A two-helix minibinder against a bacterial nuclease-like domain

The starting design was a 67-residue minibinder that laid two helices against a mostly helical face of its target, a Phage-Barnase-EndoU-ColicinE5/D-RelE like nuclease 2 domain-containing protein from the Terrabacteria group.

Target sequence: MKIRDVDKVCIVDIAGKTVSQSDLIELKRLFKKEASKRRIGINLEKVLNIEHEFLNFLQESSFKQKLSLFNANNEVYLLLFVSKTDRYVNIYLNENDFYEDKHCIVYRRLKLLKSA

Starting binder sequence: SSSIEEIEDRIIDKLIDKAKEAYKAFQSGGSGSSYKDFKKEMKKLAKALNKAQEEIEKAEKEEEESS

The predicted pose of the binder on its target:
Amino acid sequence: MKIRDVDKVCIVDIAGKTVSQSDLIELKRLFKKEASKRRIGINLEKVLNIEHEFLNFLQESSFKQKLSLFNANNEVYLLLFVSKTDRYVNIYLNENDFYEDKHCIVYRRLKLLKSA
Amino acid sequence: SSSIEEIEDRIIDKLIDKAKEAYKAFQSGGSGSSYKDFKKEMKKLAKALNKAQEEIEKAEKEEEESS
């Protein structure tokens, strides 16, 4: 994964089709270090599938609303909704919406499929 | 807007309910095979959602052309 410092936020670009175990180890370290200081956004643009361990990490975070996701595909959005993970993390359509803190999607994904 | 949205809502709600049942089964079992089954159901739901979205887009385009 790649870590970008973008002004007021920390962005994590996942490089693979899944969040690997090595990615998850780095995410946990990053979250422990940075979550009290700034918002962290995970770019899911290349991610096709969510593994159980990453899902658990998202749901077990004690720093609710400090971790955000963006660029998820439809299958990933549905998984996050069905598992109620959207109650633990903020979900945005794209990087700009995450950066601007606009339209945190609490499962309005169905309507966004019409025109996005 | 009403009948198209109503059809989408009913289809989506039914599929979401089935996905929630699969997730509950995974939570109860906790095995790799039950998580695999949950992901399979999620793929089915994603396909059905895309199809429903396409039907709504077709209907909206036809209404615009008829108006």

All structures and effects on binding described here were computed, not measured, and may be mistaken.

From the binder's first helix, Ala19, Tyr23 and Phe26 met target Val82, Ser83 and His52, respectively. In its second helix, Tyr35 lay against target Ile50, Glu51, His52 and Leu55 and hydrogen-bonded to the Ile50 backbone. Binder Phe38, Met42, Leu45 and Leu49 covered a hydrophobic patch formed by target Leu78, Leu79, Val82 and Leu110. Each new design was made from, and compared with, the best so far, called the reference. All substitutions were in the binder.

A19V + Y35E ranked far worse than the starting design. No reliable pose emerged, so the new contacts were unknown. Valine added bulk where Ala19 had met target Val82, while glutamate replaced the ring of Tyr35 with a negative charge near target Glu51. Either change could have been responsible.

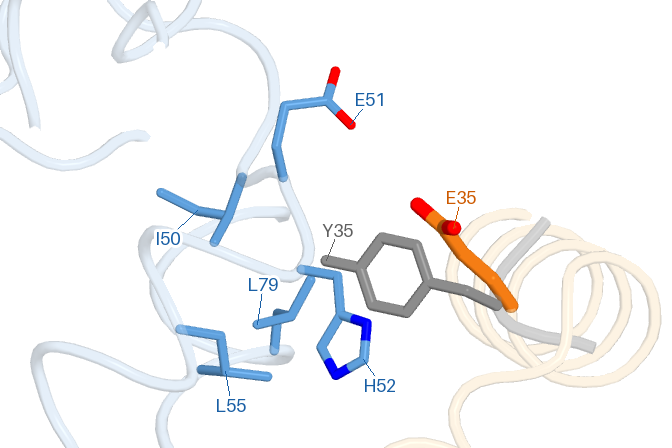
Y35E, laid onto the earlier design's pose beside target Ile50, Glu51, His52, Leu55 and Leu79, with the old side chain gray, the new one orange and target residues blue. Only one of the repeated predictions is pictured each time, with dashes for its possible hydrogen bonds; only those that persist from model to model count as bonds in the text.

With L49F, predicted binding was greatly improved. In the second helix, leucine had touched target Leu78 and Leu110; phenylalanine kept both and reached Asn74, Arg109 and Leu113, suggesting that the broad ring filled this site more fully. Binder Lys43 gained a salt bridge to target Glu75 and binder Gln53 a hydrogen bond to target Asn74, although binder Lys39 lost its bridge to target Glu51. This design became the reference.

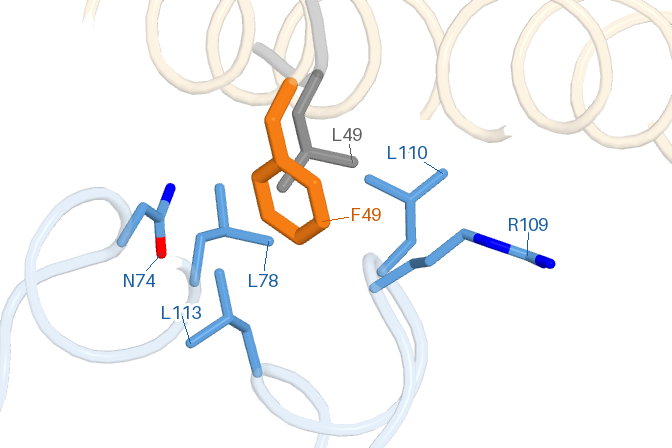
L49F among target Asn74, Leu78, Arg109, Leu110 and Leu113.

K43R left predicted binding essentially unchanged. Arginine kept the positive charge but only grazed target Glu75, so the lysine's salt bridge probably contributed little. Lys43 was retained.

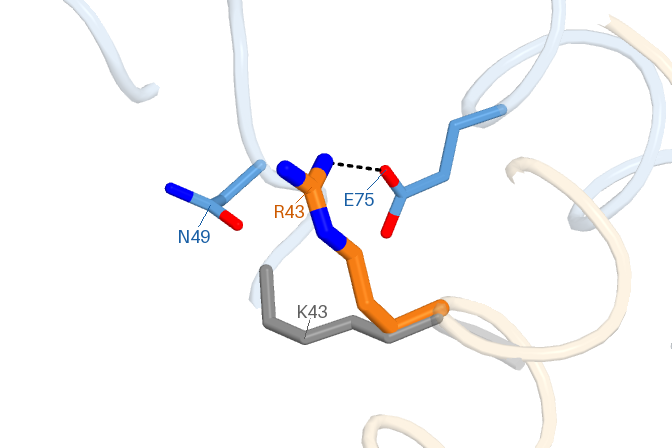
K43R with target Asn49 and Glu75.

K39Q + E60K was superior by the score. Binder Lys39 had rested on target Leu79, whereas glutamine hydrogen-bonded to target Asn49 and the Ile50 backbone, a good use of an amide beside a loop. Farther along the second helix, Glu60 had lacked a lasting partner, but lysine bonded to the backbone of target Leu112. Binder Asp9 and Asp13 also formed salt bridges with target Lys111. The credit could not be divided between the substitutions, and both entered the new reference.

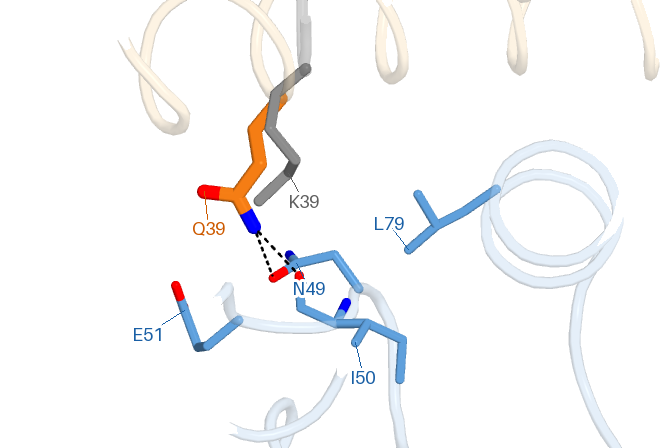
K39Q with target Asn49, Ile50, Glu51 and Leu79.

D9S + Y35Q ranked far below that reference. Its pose could not be predicted with confidence. Serine removed the charge that paired with target Lys111, and glutamine, though able to hydrogen-bond, lacked the flat surface that Tyr35 presented to target Ile50, Glu51 and His52. Loss of that ring was shared with the earlier design containing Y35E, making it a plausible cause.

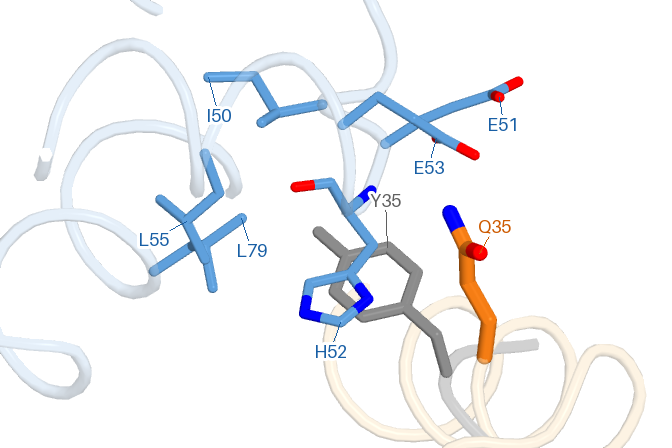
Y35Q with target Ile50, Glu51, His52, Glu53, Leu55 and Leu79.

For K20I + N50T, the ranking hardly moved. Isoleucine in the first helix leaned on target Val82 as the lysine had, and threonine in the second preserved the asparagine's hydrogen bond to target Asn74. The same partners were served by different side chains, and neither was adopted.

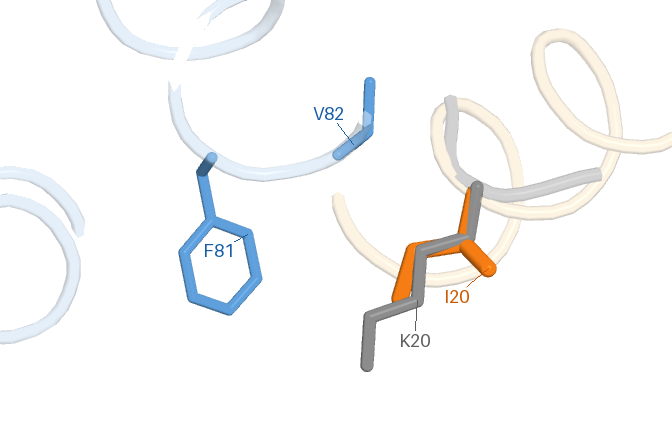
K20I beside target Phe81 and Val82.

Q39M reduced predicted binding. Methionine settled against target Leu79 and gave up the glutamine's hydrogen bonds to target Asn49 and Ile50. Binder Gln53 and Ile56 also lost their hold on target Leu112. Added packing on target Val82 apparently did not compensate, which suggested that position 39 was better spent on polar contacts with the loop.

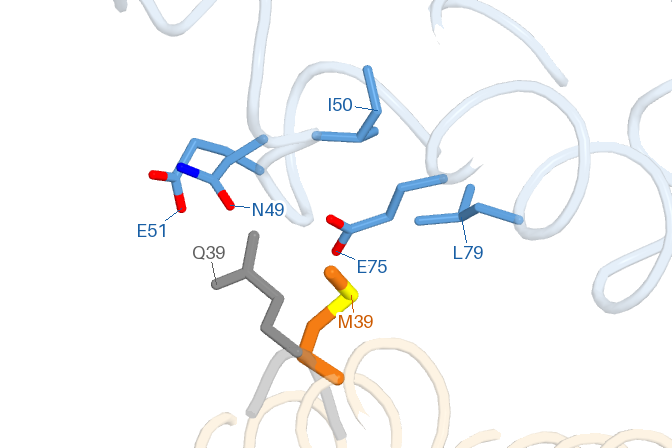
Q39M with target Asn49, Ile50, Glu51, Glu75 and Leu79.

The design carrying I16L + F49L was far inferior by the score. Ile16, in the first helix, had packed against target Phe81 and Leu110, but leucine merely brushed Leu78. At binder position 49, leucine kept only target Leu110, losing Asn74 and Leu78, and binder Gln53 lost hydrogen bonds nearby. Undoing L49F was probably costly in itself, so the effect of I16L remained uncertain.

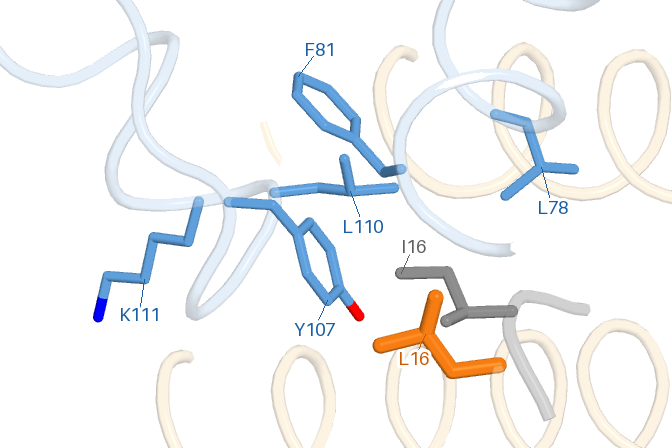
I16L with target Leu78, Phe81, Tyr107, Leu110 and Lys111.

N50T on its own ranked about level with the reference. The threonine hydroxyl again took over the amide's hydrogen bond to target Asn74, so either small polar residue seemed adequate. Asn50 stayed.

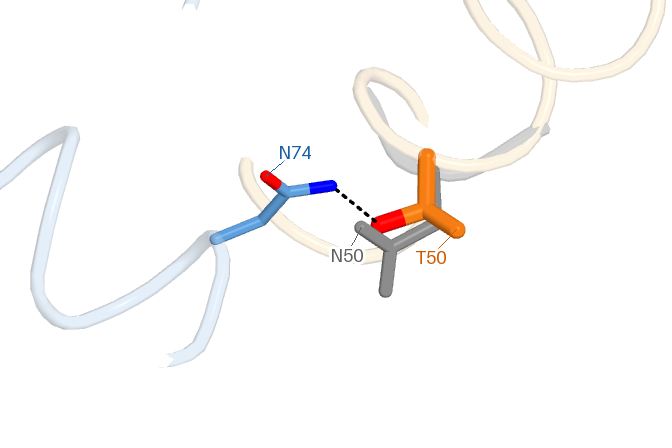
N50T beside target Asn74.

Predicted binding was sharply reduced by F38A. The phenylalanine had covered target Leu79, and with only a methyl group in its place no dependable pose was found. This single substitution marked Phe38 as important, presumably because it buried hydrophobic surface and perhaps also because it braced the binder's helices.

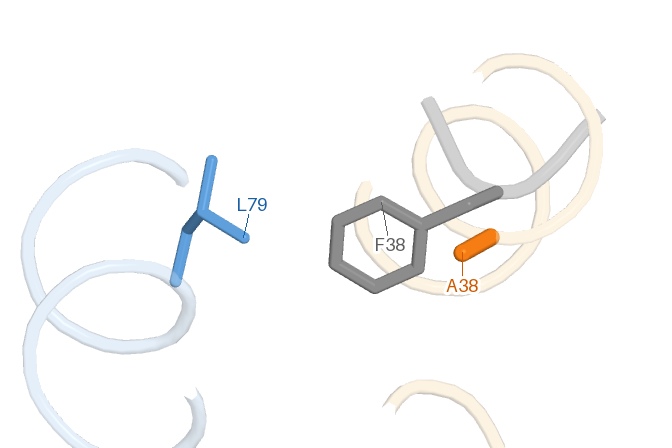
F38A beside target Leu79.

F26Y + Y35F ranked worse. Tyr26 kept the old ring's contact with target His52 and added a hydrogen bond to it. Phe35 still lay against target Ile50, Glu51 and His52, and reached Leu55, but had no hydroxyl to bond to the Ile50 backbone. The pose shifted, and the salt bridges to target Lys111 disappeared. The hydroxyl of Tyr35 may have helped to position the binder, although F26Y could also have caused the shift.

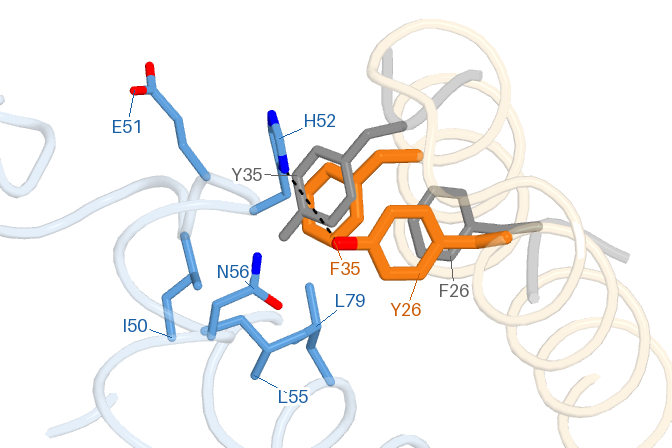
Y35F and F26Y with target Ile50, Glu51, His52, Leu55, Asn56 and Leu79.

F49I was much inferior by the score. Isoleucine touched target Leu78 but not Asn74 or Leu110, and the binder's first helix lost contacts with target Phe81 and Lys111. Like leucine, it was hydrophobic yet seemed too small to span the site occupied by the ring.

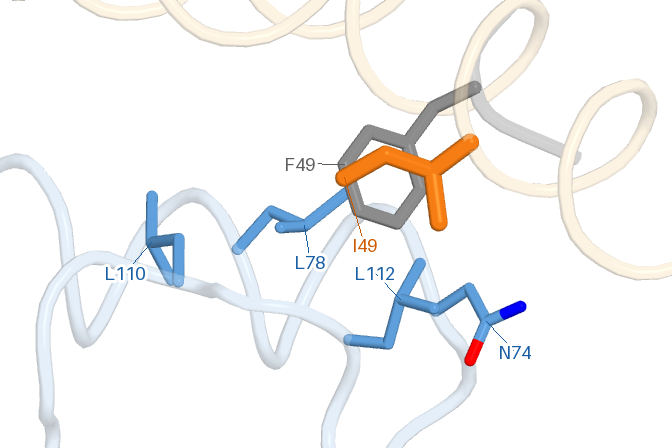
F49I with target Asn74, Leu78, Leu110 and Leu112.

With E57R, predicted binding was about the same. Arginine, late in the second helix, rested on target Leu112 as glutamate had, while bringing its charge close to the like charge of target Arg109. Any repulsion appeared to be tolerated, and Glu57 was kept.

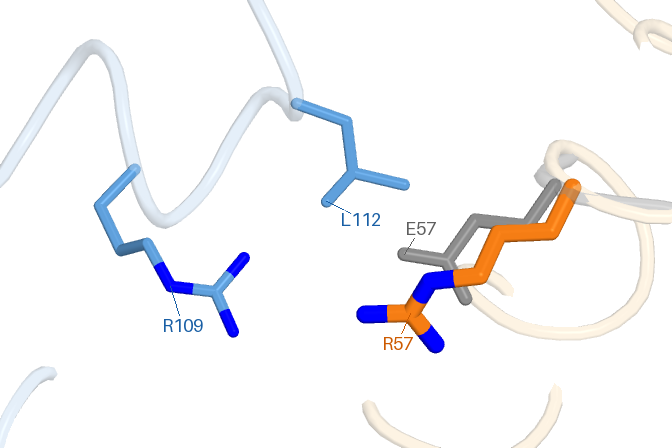
E57R with target Arg109 and Leu112.

Q39I + E57M ranked much worse. Isoleucine, like methionine before it at position 39, exchanged the loop hydrogen bonds for packing on target Leu79. Met57 left target Leu112 and scarcely reached Lys114, and binder Phe49 lost target Asn74. The first helix gained contacts with target Tyr107, but these apparently could not offset the losses at the two substituted positions.

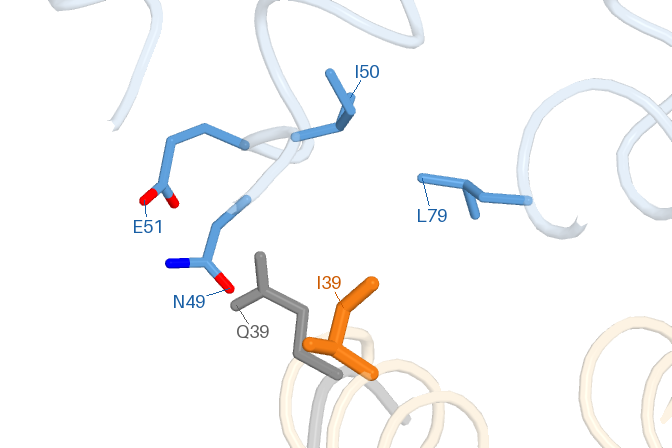
Q39I with target Asn49, Ile50, Glu51 and Leu79.

Q39F + E57D greatly reduced predicted binding. Phenylalanine lay against target Asn49 and Leu79 but could not replace the glutamine's hydrogen bonds. The shorter Asp57 traded packing on target Leu112 for a salt bridge to Lys114, and binder Gln53 lost bonds to target Asn74 and Leu110. The result fitted a preference for glutamine at position 39, though the second substitution may have added to the decline.

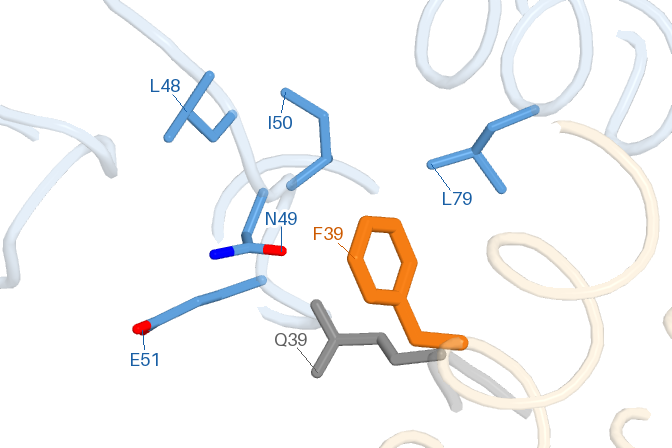
Q39F with target Leu48, Asn49, Ile50, Glu51 and Leu79.

D9S + D13W was neither superior nor inferior by the score. Both first-helix salt bridges to target Lys111 were lost. Instead, serine and tryptophan hydrogen-bonded to the backbone of target Leu112, and the indole packed against target Phe81 and Leu113. The new contacts seemed to balance the old, and the reference stood. Tolerance of D9S here also pointed to Y35Q as the likelier cause of the earlier pair's decline.

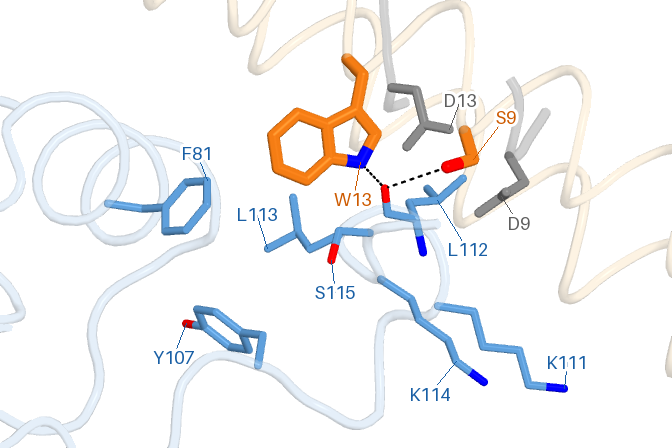
D13W and D9S with target Phe81, Tyr107, Lys111, Leu112, Leu113, Lys114 and Ser115.

The best design overall carried K39Q + L49F + E60K. It ranked far better than the starting design, and its interface was predicted with confidence.

Final binder sequence: SSSIEEIEDRIIDKLIDKAKEAYKAFQSGGSGSSYKDFQKEMKKLAKAFNKAQEEIEKAKKEEEESS

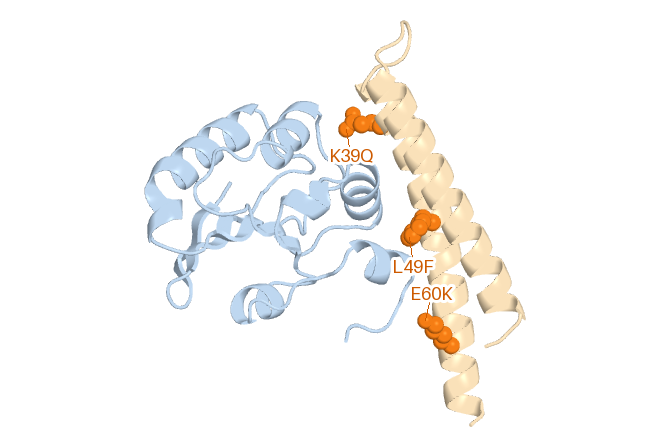
The whole final complex, with the target pale blue, the binder pale orange and the side chains that differ from the start as orange spheres.

The predictions favored a binder that presented aromatic rings along its second helix: Phe49 across target Asn74, Leu78 and Leu110, Phe38 on target Leu79, and Tyr35 against target Ile50 to His52, with its hydroxyl available to the backbone. Binder Met42 and Ile16 completed the hydrophobic cover. Around it, the favored design supplied hydrogen bonds from Gln39 to target Asn49 and Ile50, from Gln53 to target Asn74, Arg109 and Leu110, and from Lys60 to target Leu112. Binder positions 9, 13, 20, 43 and 50 accepted the alternatives tried, as position 57 accepted arginine, and individual salt bridges appeared replaceable. The changes to avoid, on these predictions, were a smaller aliphatic side chain at position 38 or 49, a hydrophobic one at 39 and, less certainly because it was never changed alone, the replacement of Tyr35.